Researcher: This site on a bacterial acyl-CoA dehydrogenase mixes exposed strand backbone, greasy side chains and charges of both signs. How can an 85-residue minibinder suit them all?

Target: MSAVSGDRILTVALDGEMGEGPVQAAGTGHGYRLTGTRTQVGYGPVADAFLVPAETDSGAAVFLVAAGDPGVAVTALATTGLGSVGHLELNGAKVDAARRVGGTDVAVWLGTLSTLSRTAFQLGVLERGLQMTAEYARTREQFDRPIGSFQAVGQRLADGYIDVKGLRLTLTQAAWRVAEDSLASRECPQPADIDVATAGFWAAEAGHRVAHTIVHVHGGVGVDTDHPVHRYFLAAKQTEFALGGATGQLRRIGRELAETPA

Starting binder: MKVYTKLNAYEDDDGDYYFETMINVIGEDALDVLDDDDDNELRNAIILEALKEAVKQGRKMGFPDLTVEDLKERGEVFIAVNVIL

Folding the sequences together gives this model.
């Protein structure tokens, strides 16, 4: 990889997970026109270019879209969750044919990398959110004792700790499997892998349970949108939704098991 | 102001479903949506329209009789605000 200058920032603007629908790529005689929206794009305000999966007449494809291309607008967002994000609008954005960097197999591979990335982000969110919750439980008192000394609070914290450990282990195995498959000398390996979906499942499931523990232990503080812990709750929920929930990942696992010979 | 909506369904131990709806609001005045005063007409309108969209998503997911009231009574609604800088 030629990092020709090291000044270029490339990010991905994946489809559909916020309810904004697919990007449509309409063929022209000389290229494509892309129309659609991607929101919550990581590093969007500072990115020089975007990898954009889109629907074409002949199936899914991935396009390299420069921030300065005609019909491309990027807006910085201040979000109630975590991270630096942008809102990408494609208003018939014109890209030449060379900007099509791959088809369905590349789009699926980007989805696999996105699942791993979202899982890794969730691990950090849940580790920190649980840490803040445990600290709150050690210092907040009711009935002249820390609330963490009550069995119900301690049990929820322990359940969260176990969930986070499971998430870390499945993420590690999924990342190792993807790296191993990439070493099989394919430019874009087929990424439909039960290990990746298992990690995504735990990112969603642990996220669901730990996020509710955060709010439960903090009480009214946990729903205060100005309090730091609320940002971790919302980030965990947003990541859970971006993964399609635990159910979405279970359906992927079930499909792979039904279709793949033992 | 733009509003994006995503529905998730969860199966409980009895095989019944409950629903969670994430509403993402984007705009210069999006913080006004967080004011949960009972007479906040903007918030109420945004939630209603978002839940109608969530119902459409749920029907595609295999819940053909899903209603807006089901999402309110058998689920939870989350609102994330994104302010244009």

Modeller: All structures and binding outcomes here are computed, not measured. The binder's third strand pairs with the target's backbone from A76 to T80, while its first two strands cover a helix bearing target K237 and F241.

Researcher: The first trial combines K6P and M22I, in the binder's first and second strands.

Modeller: Predicted affinity is far lower, and no reliable pose emerges. Binder K6 had paired with target E17, and binder M22 lay against target L234, K237, Q238 and F241. Proline may disrupt the strand and isoleucine may fit poorly, but their effects cannot be separated. The starting design remains the current lead.

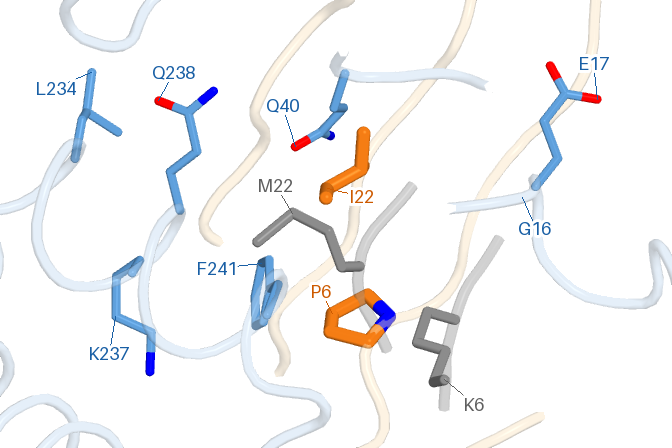
K6P and M22I near target E17, L234, K237 and F241, with old side chains gray, new ones orange and target residues blue. Dashes in these pictures mark polar contacts in a single prediction; a bond that most other predictions lack is treated as absent in the text.

Researcher: What about N8L with N82T?

Modeller: The pair is predicted to be neutral and is not kept. Leucine extends the contact with target F241 to G244 and G245, while threonine gives up hydrogen bonds to target Q40 and T79. A gain and a loss may cancel.

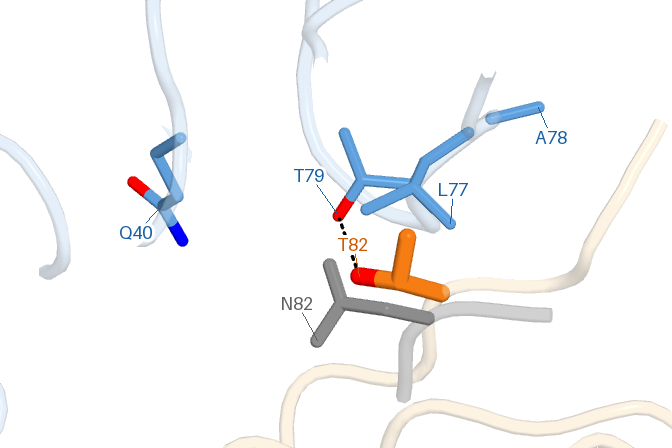
N82T beside target Q40, L77 and T79.

Researcher: And E20T with I84Y?

Modeller: The modelled interaction gets much weaker. Threonine still touches target F241 but loses glutamate's salt bridge to target K237 and hydrogen bond to H212. Tyrosine adds contact with target L77, though this trial cannot apportion the effects.

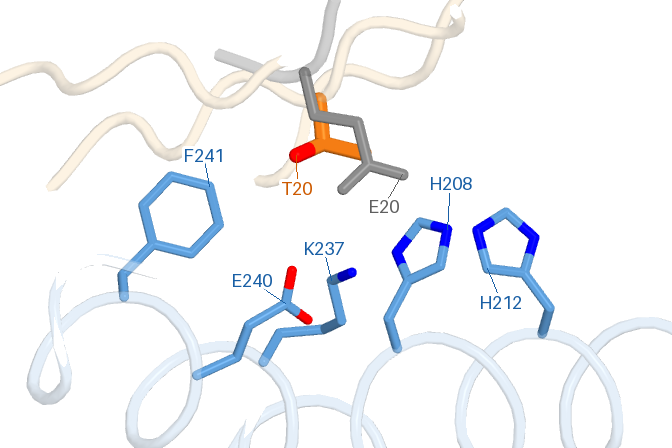
E20T near target H212, K237 and F241.

Researcher: How do Y4K and N82W fare?

Modeller: That design is predicted to bind worse. Lysine abandons tyrosine's packing on target E20 and H87 for M18. Tryptophan touches more of the target but loses asparagine's hydrogen bonds, and binder K2's salt bridge to target E89 disappears. Extra contact need not mean a better fit.

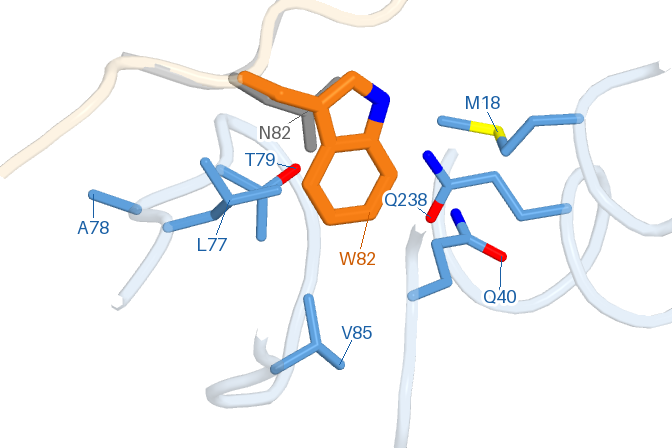
N82W among target M18, Q40, L77, T79, V85 and Q238.

Researcher: What does T5H do in the first strand?

Modeller: Predicted affinity is essentially unchanged, so the current lead stands. A position that only grazed the target gains a backbone hydrogen bond to target M18, while binder E20 loses its bond to target H212.

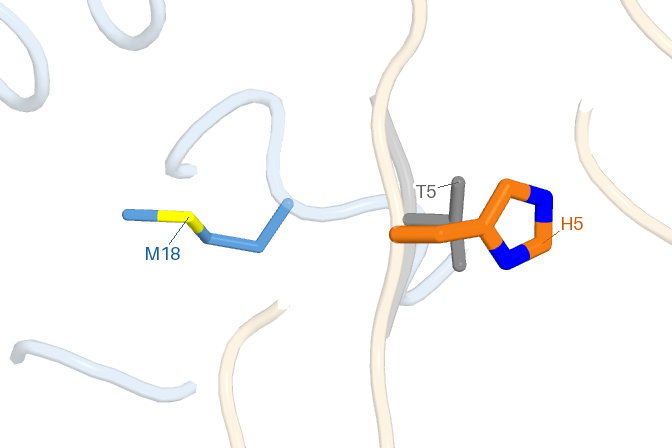
T5H beside target M18.

Researcher: What about E20T by itself?

Modeller: It is predicted to be deleterious, though less so than with I84Y. The short, neutral threonine again loses the links to target K237 and H212. Since the H212 bond also vanished in the neutral T5H trial, the salt bridge probably matters more, despite the like charge of target E240 nearby.

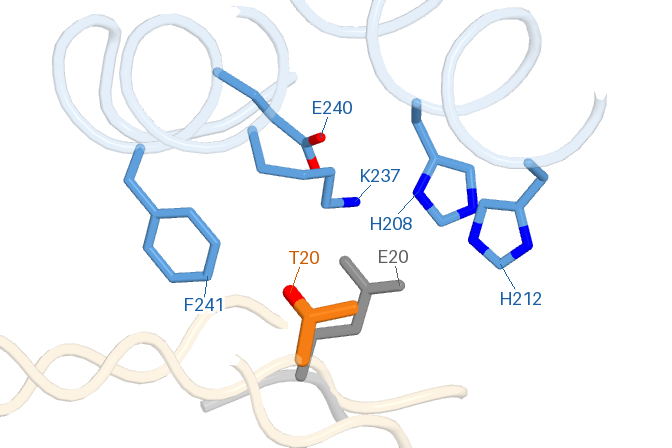
E20T with target H212, K237, E240 and F241.

Researcher: Next come Y10H and M22K.

Modeller: This variant is far less likely to bind, by the model. Histidine stays against target H208 but trades a hydrogen bond to E240 for one to E205. Lysine loses methionine's packing on target L234, K237 and Q238. A positive charge plausibly suits that patch poorly, although Y10H may share the blame.

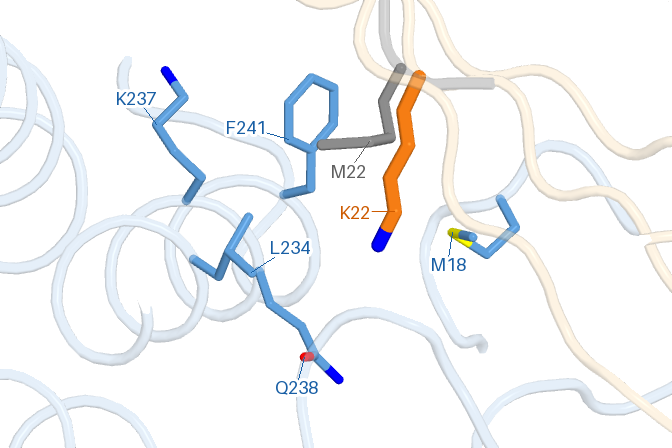
M22K near target M18, L234, K237, Q238 and F241.

Researcher: And L34M in the binder's helix, with V81Y in its third strand?

Modeller: The modelled interaction hardly changes, and neither replacement is kept. Leucine only brushed target T80, and methionine finds no lasting partner. Tyrosine preserves valine's packing and backbone hydrogen bonds with T80, suggesting that the backbone does the work there.

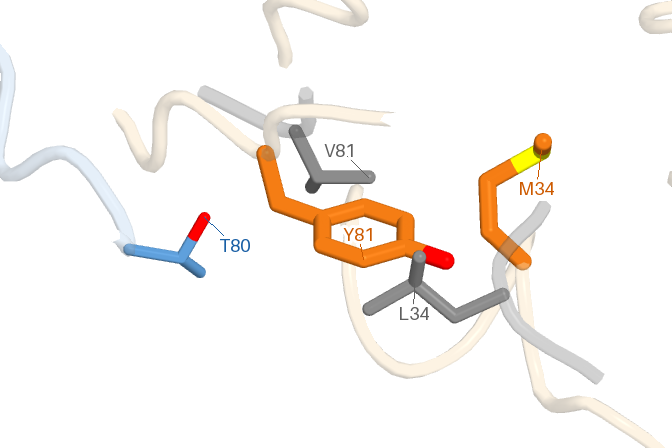
V81Y and L34M with target T80.

Researcher: What happens with N8L alone?

Modeller: Predicted affinity is higher, and this becomes the current lead. Asparagine touched target F241, whereas leucine also covers G244 and G245. Glycines leave room for a nonpolar side chain to settle close to the helix, which probably explains the gain. In hindsight, N82T seems to have masked it.

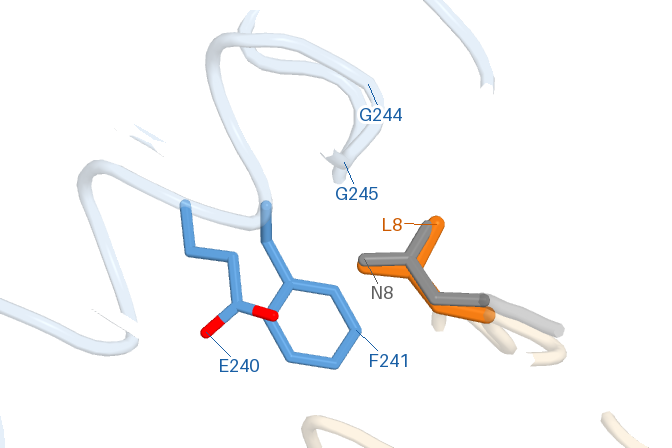
N8L against target F241, G244 and G245.

Researcher: On that background, what about Y4F?

Modeller: It is predicted to be neutral and is set aside. Phenylalanine rests on target E20, T37 and H87 just as tyrosine does, so the hydroxyl appears dispensable.

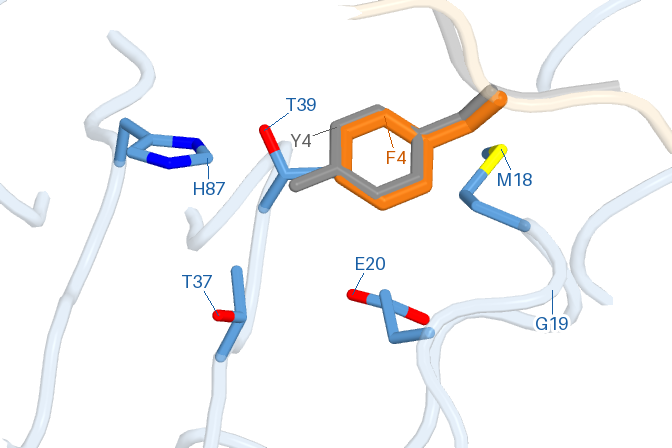
Y4F beside target E20, T37 and H87.

Researcher: How about L7R with L34V?

Modeller: The modelled interaction gets weaker. Binder position 7 scarcely reaches target F241 with either side chain, while valine loses the contact that L34 makes with target T225 in the current lead. That loss may contribute, as could changes within the binder's own fold.

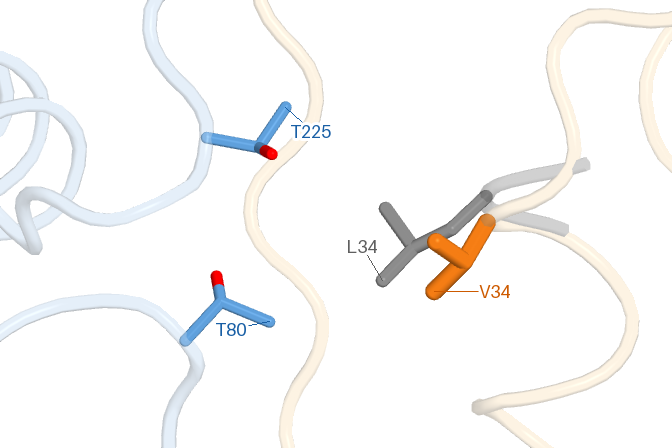
L34V near target T80 and T225.

Researcher: And Y4F together with I84P?

Modeller: This design is predicted to bind better and becomes the current lead, retaining N8L. Phenylalanine now also reaches target T39, proline adds target L77 to isoleucine's contact with T75, and binder N24 gains a hydrogen bond to target Q238. Y4F alone was neutral, which points to proline or the combination. Tyrosine at 84 also reached L77, so that contact is an incomplete explanation.

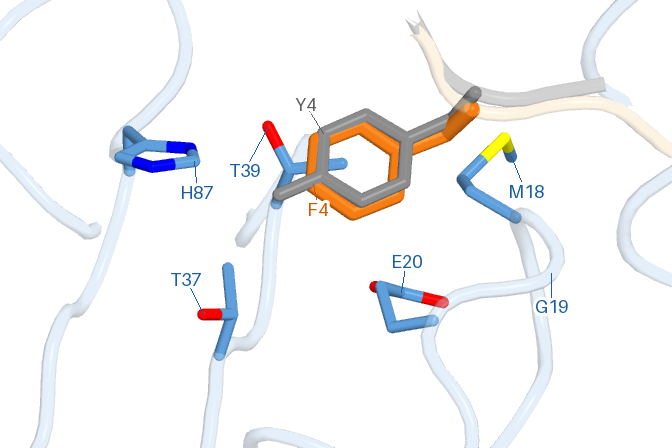
Y4F with target E20, T37, T39 and H87.

Researcher: What do E20F and N24F do in the second strand?

Modeller: Predicted affinity drops sharply, with no dependable pose. The replacements remove the side chains that formed the salt bridge to target K237 and the hydrogen bond to target Q238. Bulky rings probably suit these polar partners poorly, but neither replacement is isolated.

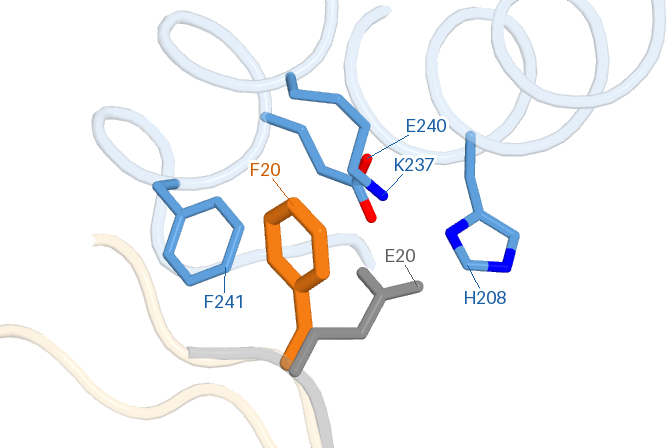
E20F laid onto the earlier design's pose, near target K237, E240 and F241.

Researcher: What about K6R?

Modeller: By the model, it is about as likely to bind, so lysine stays. Both side chains lie against target F241 and hydrogen-bond to the backbone of target G16. Arginine also bonds to the backbone of E17, without evident benefit.

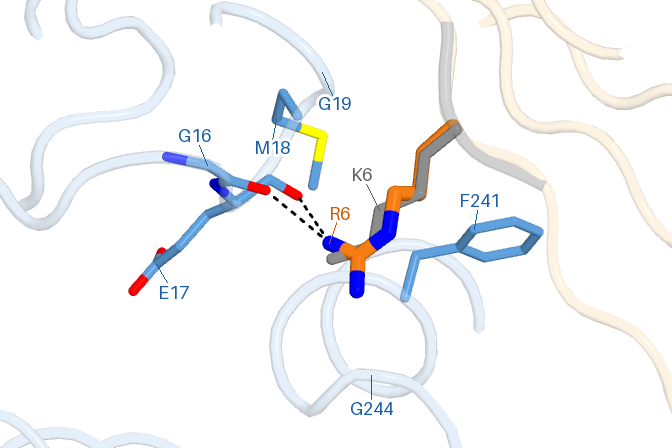
K6R near target G16, E17 and F241.

Researcher: And A80E with N82H in the third strand?

Modeller: The modelled interaction gets stronger, and both replacements join the current lead. Alanine touched target L234, whereas glutamate lies along T79 and Q238 and hydrogen-bonds to the backbone of G81. Histidine packs on target L77 and T79 without asparagine's hydrogen bonds. Elsewhere, binder K6 regains its salt bridge to target E17, and binder T5 pairs with the backbone of target M18. Neither replacement can be credited alone.

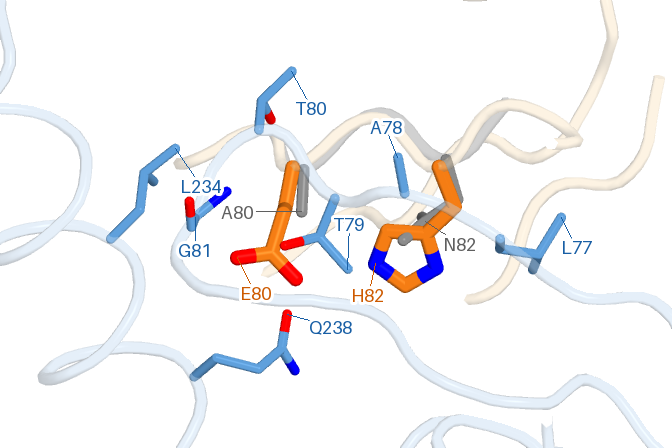
A80E and N82H among target L77, T79, G81, L234 and Q238.

Researcher: Which design comes out best overall?

Modeller: That last one, carrying Y4F, N8L, A80E, N82H and I84P. Its modelled interface is confident, and it is predicted to bind far better than the start.

Final binder: MKVFTKLLAYEDDDGDYYFETMINVIGEDALDVLDDDDDNELRNAIILEALKEAVKQGRKMGFPDLTVEDLKERGEVFIEVHVPL

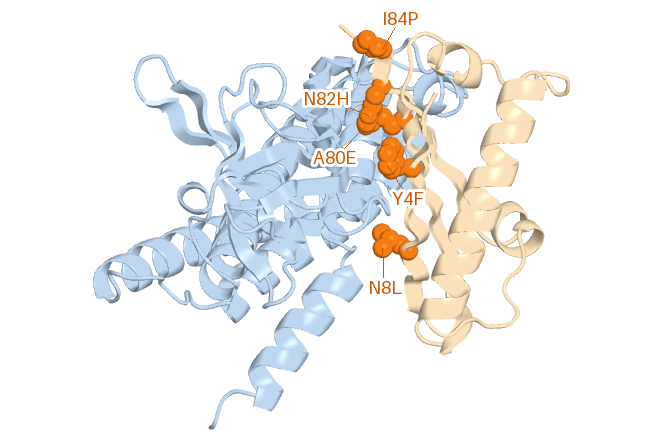
The final complex, with the target pale blue, the binder pale orange and side chains that differ from the start as orange spheres.

Researcher: So what does this target want from a binder?

Modeller: The predictions favor keeping the backbone pairing of binder positions 81, 83 and 85 with target T80, A78 and A76. They favor leucine at binder position 8 over target F241 and the neighboring glycines, and glutamate at 20 facing target K237. These are the clearest side-chain preferences, since each was examined alone.

The best design also has an aromatic ring at 4 against target H87, a positive side chain at 6 near target E17, tyrosine at 10 against target H208, and methionine at 22 over target F241. Proline at 84 and the pairing of glutamate at 80 with histidine at 82 are favored in the combinations seen.

The predictions argue against removing the charge at 20. With less certainty, because the replacements came in pairs, they also disfavor proline at 6, lysine at 4 or 22, isoleucine at 22, and bulky rings at 20 and 24.